An exposed β-strand edge poses a particular chemical problem: its backbone offers hydrogen bonds, but water can satisfy those too, so a partner also needs side chains that suit the surrounding surface. On the PA domain of the bovine E3 ubiquitin-protein ligase RNF128, that surface includes nonpolar patches and a lysine-bearing helix. All structures and binding effects described here were computed, not measured.

The target sequence: SPLEPVAGVLVPPDGPGALNACNPHTNFTVPTVPGDWGSSVQVSWLALIQRGGGCTFADKIHLAYERGASGAVIFNFPGTRNEVIPMSHPGAGDIVAIMIGNLKGTKILQSI

The starting 68-residue minibinder: DLSDPSKYARLLIKLIVPKEKAKTDAEAQAMLADYRKMPAEDARVLGASVRRDPNGNLVFEFDPIFRV

Predicted complex (target, then binder):
């Protein structure tokens, strides 16, 4: 049977200028559920992050990991339509990461 | 062998979409069809669905598997 999936709600960074997540202060608004002792716990989620902005894929993946994401979906930057490129060491040491095209990522962003 | 974590990664992606984006079931199904179009060489979608939550918002789920 296939691998167990890494599951989650897809969540982009807060604010349209933050899509590349290169700012180390980038935040995500993640739904929560009640936890133990009156606490709140994030739902399982996947970070939706745009390629580019002057930082590496590894930088973006690490930031998503630090914010509690279970995985990362990186979409290509504007002007690349459906192009997808290999990411060196996707998910190495942190979380699983994949790339999708700019048009699909943008369409998802416009809908959620 | 799709069970090999050294060769594949698998996601179950959930999208929460405001109810205003699809007022009919036909519109929701059209959105689902668009989301499941993936590059054939680097991804395969194992399943895809849409439902409404108690507030009427659309919850899309799709399940790509990727060669790593």
């Amino acid at each position: 049977s296939p691998l167990e999936p890494v599951a989650g709600v897809l969540v982009p960074p807060d604010g349209p200028g933050a899509l590349n997540a290169c700012n180390p202060h980038t935040n995500f608004t993640v739904p929560t559920v009640p936890g133990d002792w009156g606490s709140s716990v994030q739902v399982s989620w996947l970070a939706l992050i745009q390629r580019g902005g002057g930082c590496t894929f590894a930088d973006k993946i690490h930031l998503a990991y630090e914010r509690g994401a279970s995985g990362a979906v990186i979409f290509n930057f504007p002007g690349t339509r459906n192009e997808v490129i290999p990411m060196s060491h996707p998910g190495a040491g942190d979380i699983v990461a994949i790339m999708i095209g700019n048009l699909k990522g943008t369409k998802i962003l416009q809908s959620i | 062998d799709l069970s090999d974590p050294s060769k594949y990664a698998r996601l179950l992606i959930k999208l929460i979409v405001p109810k205003e984006k699809a007022k009919t079931d036909a519109e929701a199904q059209a959105m689902l069809a668009d989301y499941r179009k993936m590059p054939a060489e680097d991804a395969r979608v194992l399943g895809a669905s849409v439902r409404r939550d108690p507030n009427g918002n659309l919850v899309f789920e799709f399940d790509p598997i990727f060669r790593v």

The binder's first strand paired with target V6, G8 and L10, while its first helix met the target helix from K104 to S111. Each candidate was made from the working design, the best one so far. Residues below belong to the binder unless marked as the target's.

Candidate 1, V68→K, changed a terminal residue with no steady target contact. The mutation made predicted binding no different and was dropped. The lysine found no lasting partner either.

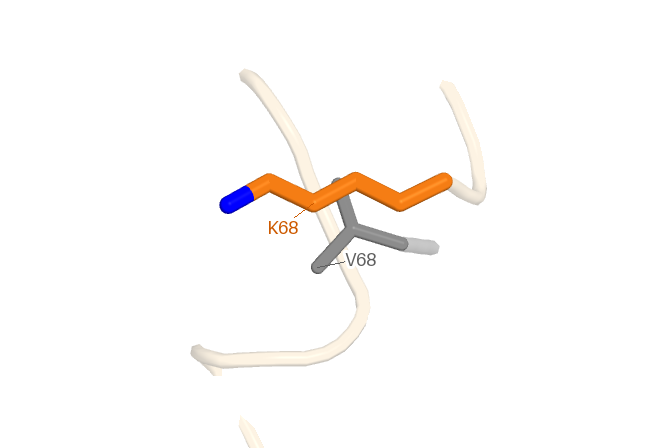
V68→K, with the old side chain gray and the new one orange; target residues, blue in close-ups, are too distant to appear. In every panel, a dashed line is a polar contact in that particular model; a bond that most other predictions lack is treated as absent in the text.

Candidate 2 combined R10→I and V17→T in the first strand. R10 had rested against target P2, L3 and P5 and hydrogen-bonded to the backbone of target L3 and V6, while V17 had touched target S111. Given these mutations, the variant was expected to fall far short of the working design. It could not be placed reliably on the target, and neither mutation could be singled out.

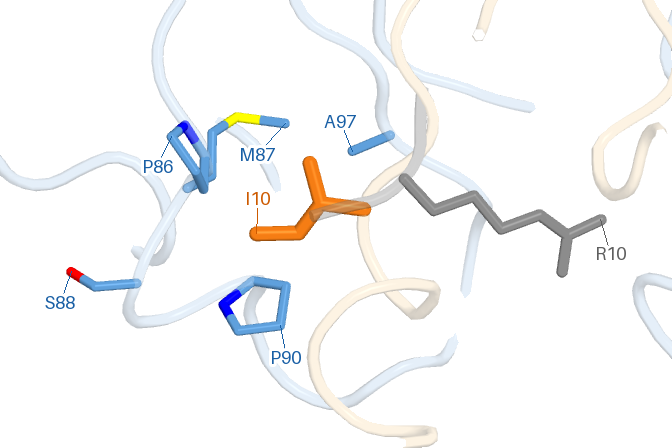
R10→I, with the old binder overlaid on the new pose, near target P86, M87, S88, P90 and A97.

Candidate 3, R44→Q, altered a second-strand residue with no consistent target contact. With glutamine in place, the binder was predicted to bind more tightly, and it became the working design. Q44 also stayed off the target, but M38 now met target K107, and P39 reached target N82 and K104. The benefit was presumably indirect, perhaps a resettling of the binder's helix.

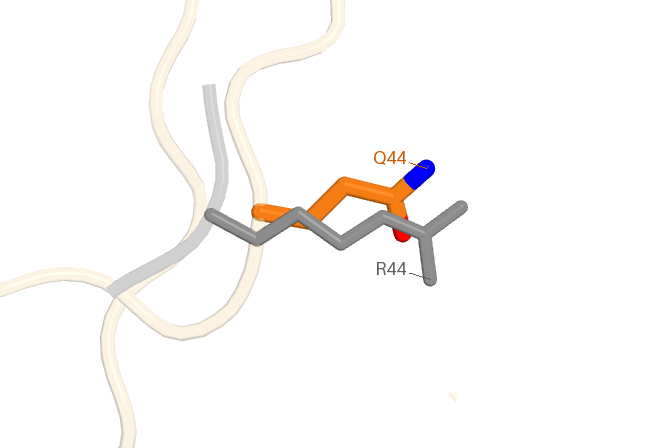
R44→Q, with no target residue close enough to draw.

Candidate 4 brought together R10→L, M31→S and Y35→W. R10 had held the target's N-terminal stretch, M31 had grazed target S111, and Y35 had hydrogen-bonded to that serine. The result was modelled as a far looser binder. The leucine kept target P5 and V6 but lost target P2 and L3, S31 made no steady contact, and W35 lay against target K107 and I108 as M38 lost its hold on that helix. Any of these changes might have contributed.

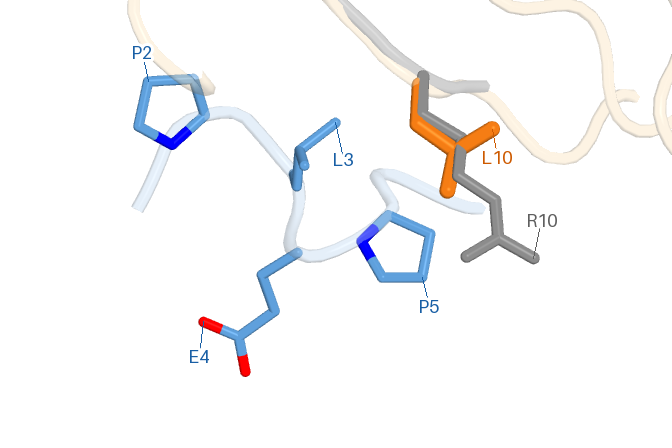
R10→L beside target P2, L3, E4 and P5.

Candidate 5 was V17→L alone, at the strand position touching target S111. Binding was expected to decrease sharply relative to the working design, and no trustworthy pose emerged. Valine's branched shape suits a strand, but without contacts to inspect, the cause remained unclear.

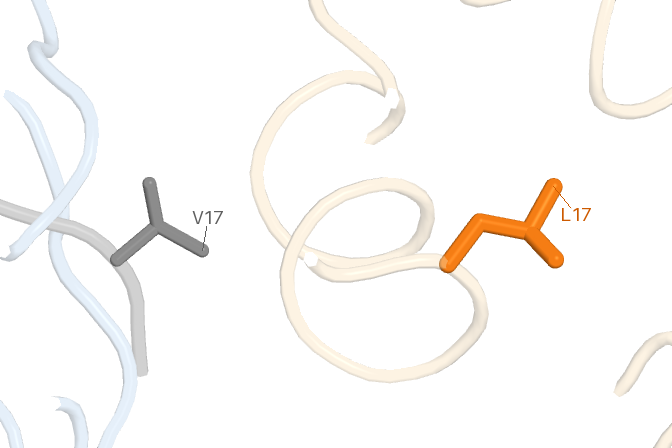
V17→L, with the old binder overlaid on the new pose and no target residue in range.

Candidate 6 paired K14→I with P39→F. K14 had made backbone hydrogen bonds with target G8 and L10 and leaned on target V9; P39, in the helix, had contacted target N82 and K104. The modelled interface was plausibly more stable, and both mutations were carried forward. I14 kept the strand pairing and covered target G8 as well as V9. F39 only brushed target I108, but M38 now packed there, and D42 formed a salt bridge with target K104. A strand-favoring isoleucine, a better-seated helix or both could explain the gain.

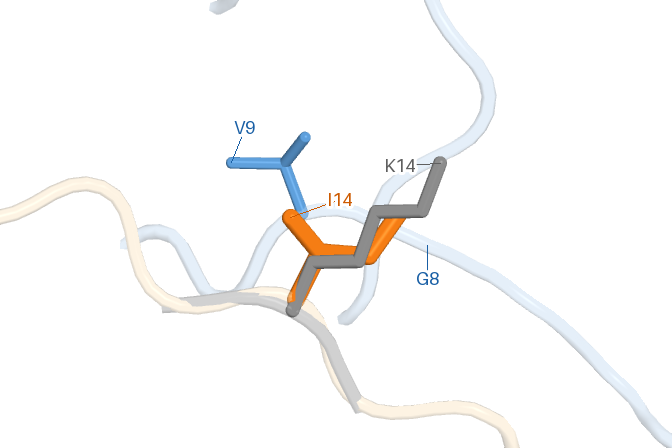
K14→I beside target G8 and V9.

Candidate 7 carried R10→L, K21→H and M38→E. R10 had gripped target L3 and P5, the loop residue K21 had engaged target Q110 and S111, and M38 had spanned target K104, K107 and I108. Together the mutations made predicted binding much weaker. The leucine lost target L3, H21 scarcely reached its partners, and E38 retained only target K107. Its new salt bridge there apparently could not offset the combined losses.

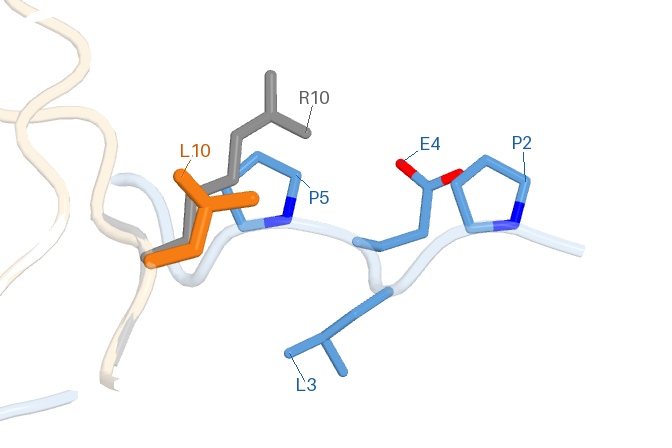
R10→L with target P2 through P5.

Candidate 8 changed the first strand with L11→F, I16→L and V17→Y. L11 had skimmed the patch around target V6, V96 and I98, while I16 had touched target V9, and V17 target S111. This variant was expected to roughly equal the working design and was not kept. F11 filled more of the patch, L16 kept its contact and Y17 added target I112, but L15 and P18 lost that residue, so gains and losses may have cancelled. Tyrosine's fit here argued against size alone explaining candidate 5.

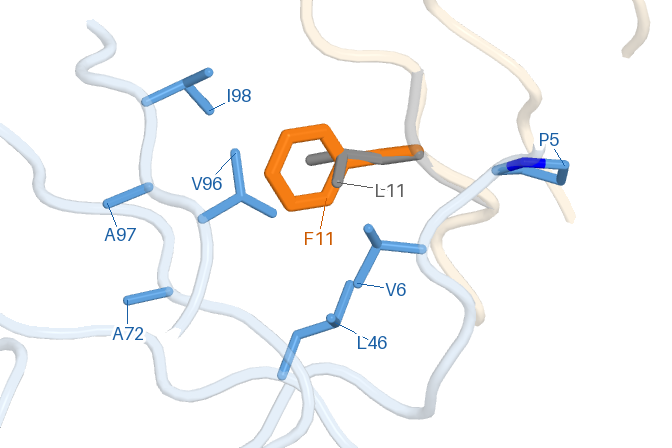
L11→F among target V6, L46, V96, A97 and I98.

Candidate 9 introduced P5→V, I16→E and E41→D, at positions contacting target L3, V9 and K104, respectively. With these in place, the binder was predicted to bind as before, and the working design stood. Each replacement kept its partner, and D41 preserved the salt bridge, suggesting some latitude at these sites.

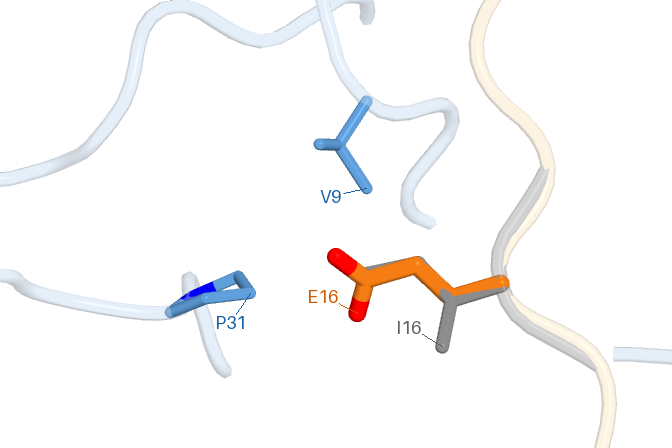
I16→E near target V9 and P31.

Candidate 10 joined M38→L to D53→S. M38 had lain across target K104, K107 and I108, whereas D53, in the second strand, had no regular partner. The resulting binder was computed to be looser than the working design. L38 still reached both target lysines but missed target I108, and D34 lost its salt bridge to target K107. Since S53 remained out of contact, leucine's shorter reach was the likelier cause.

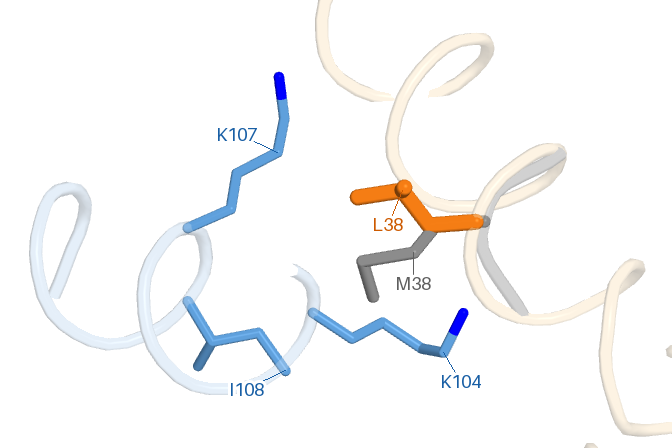
M38→L against target K104, K107 and I108.

Candidate 11, L12→R, changed a strand residue that paired with target V6 and G8 and touched target A7. Binding was expected to stay level, so leucine remained. Arginine kept those contacts and added target P5. This position probably contributed mainly through its backbone.

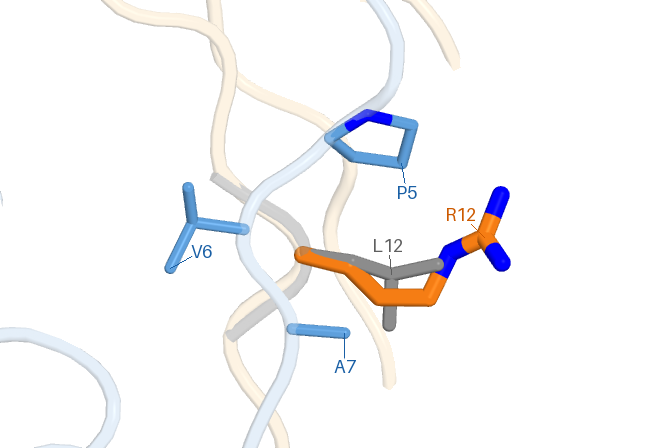
L12→R beside target P5, V6 and A7.

Candidate 12 combined D53→N, P64→N and V68→K. The first two sat in strands without steady target contacts, and V68 had grazed target A97 and I98. The predicted interface was plausibly a little more stable, and all three mutations entered the working design. None of the new residues held the target, although L11 settled onto target V6 and I98. The contacts offered no direct explanation for this slight gain.

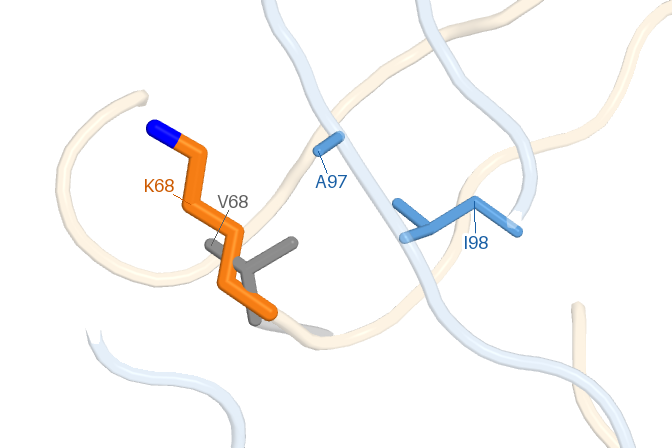
V68→K near target A97 and I98.

Candidate 13 paired R10→F with K21→I, replacing side chains that had hydrogen-bonded to the target backbone at L3 and Q110, respectively. The pair made predicted binding far weaker, leaving no dependable pose. Neither new side chain can donate a hydrogen bond, which may have loosened both ends of the paired strand.

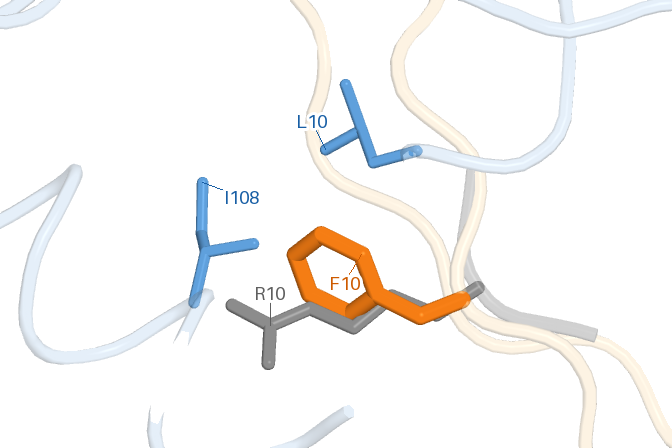
R10→F, with the old binder overlaid on the new pose, near target L10 and I108.

Candidate 14 carried P5→K and I14→F. P5 had touched target L3, and I14 had covered target G8 and V9. Given both mutations, the variant was expected to match the working design, which stayed unchanged. Those contacts and the strand pairing survived, so the aromatic ring seemed to add little.

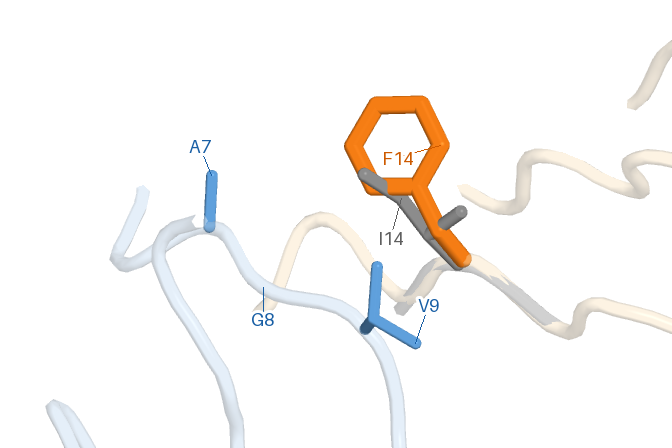
I14→F beside target A7, G8 and V9.

Candidate 15 combined L2→K, in a loop lightly touching target L3, with M38→L, facing target K104, K107 and I108. Once mutated, the binder was predicted to hold the target more loosely. K2 remained marginal, while L38 again missed target I108. The repeat pointed toward methionine's reach, although M38→L was never tested alone.

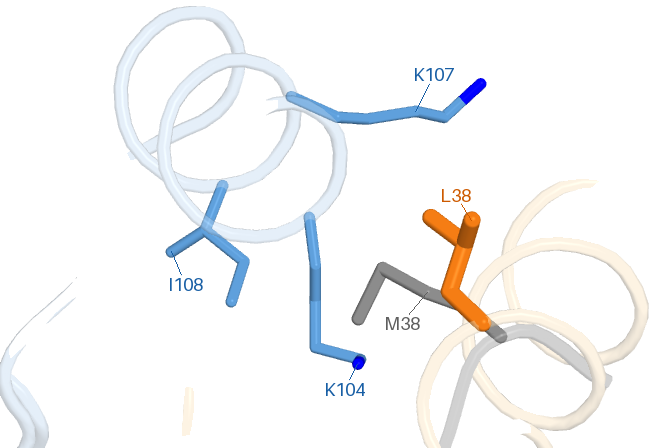
M38→L with target K104, K107 and I108.

Candidate 16 joined R10→L to E41→D. R10 had bonded to the backbone of target L3, and E41 had formed a salt bridge with target K104. The result was modelled as a slightly looser binder. The leucine packed against target L3 and P5 but lacked arginine's extra hydrogen bond, while D41 kept its bridge. Retaining that packing may have softened the loss, and the companion mutations may have deepened it in candidates 4 and 7.

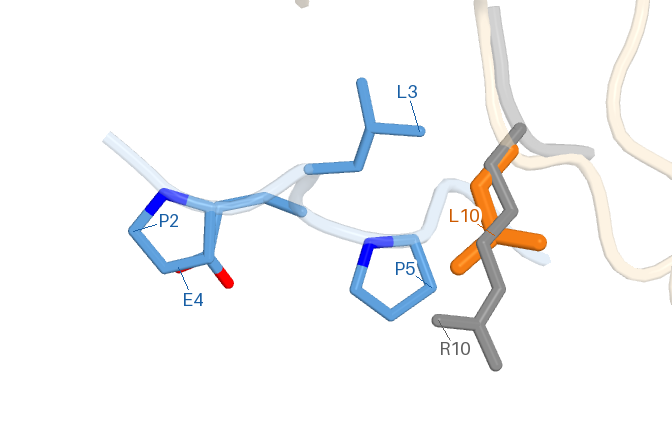
R10→L alongside target P2, L3, E4 and P5.

Candidate 17, A9→V, enlarged a strand residue in faint contact with target L3, V96 and I98. Binding was expected to remain level, and alanine stayed. Valine packed against target V96 and I98, but the added contact brought no evident benefit.

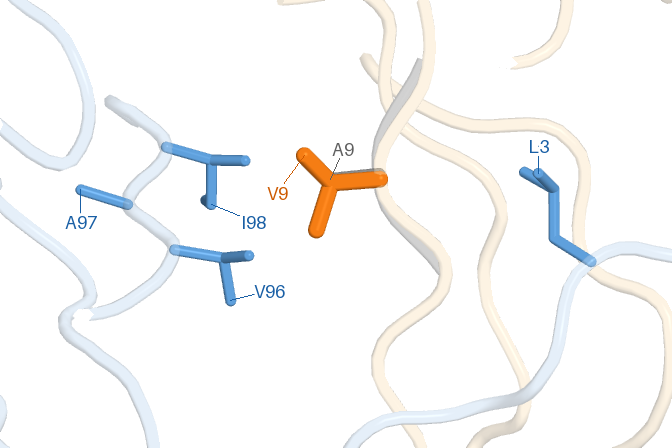
A9→V near target L3, V96, A97 and I98.

Candidate 18 introduced S3→Y, P18→E and Y35→D. S3 had brushed target S1 and L3, P18 had rested on target I112, and Y35 had hydrogen-bonded to target S111. The computed interface was plausibly as stable as before, and the mutations were set aside. Y3 packed against target L3, E18 only grazed target S111, and D35 formed a salt bridge with target K107. The new interactions may have balanced those lost.

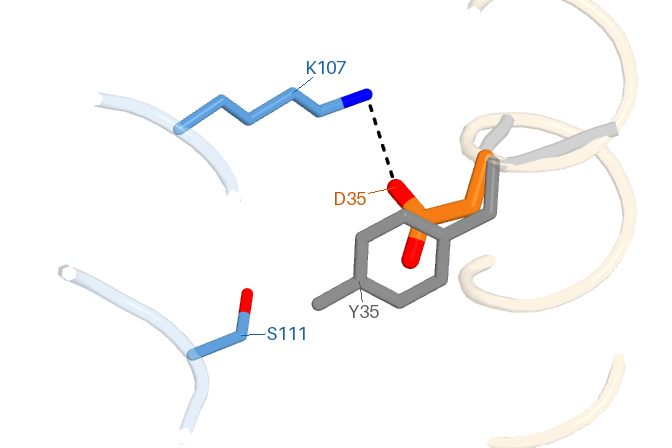
Y35→D beside target K107 and S111.

The best design overall was candidate 12, carrying K14→I, P39→F, R44→Q, D53→N, P64→N and V68→K. It was predicted to bind far better than the start, with a confidently modelled interface.

Its sequence: DLSDPSKYARLLIILIVPKEKAKTDAEAQAMLADYRKMFAEDAQVLGASVRRNPNGNLVFEFDNIFRK

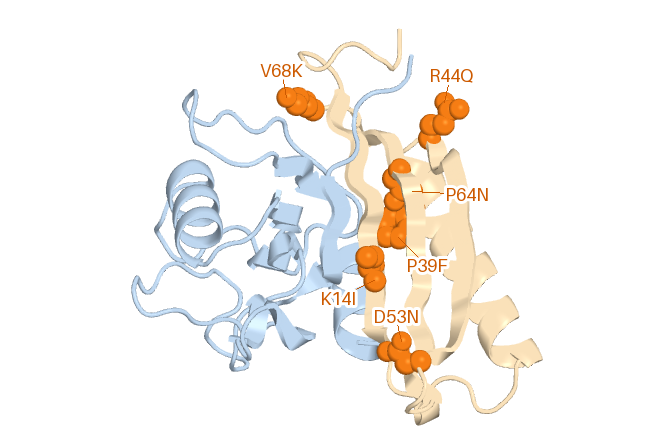
The final complex, with the target pale blue, the binder pale orange and side chains that differ from the start as orange spheres.

The predictions favored a strand whose backbone at positions 10, 12 and 14 paired with target V6, G8 and L10, supported by nonpolar side chains at 11, 13, 14 and 15. Near its ends, the long hydrogen-bond donors R10 and K21 reached the target backbone. Against the target helix, the preferred arrangement was a flexible, nonpolar M38 extending to target I108, flanked by acidic residues at 34, 41 and 42 that paired with target K107 and K104.

The clearest thing to avoid was leucine at 17. Nonpolar replacements for R10, and leucine or glutamate at 38, also consistently accompanied weaker predicted binding, though always alongside other mutations. Positions 5, 12 and 16 accepted even charged side chains, while extra bulk at 9, 11 or 14 brought no predicted gain in the candidates tried.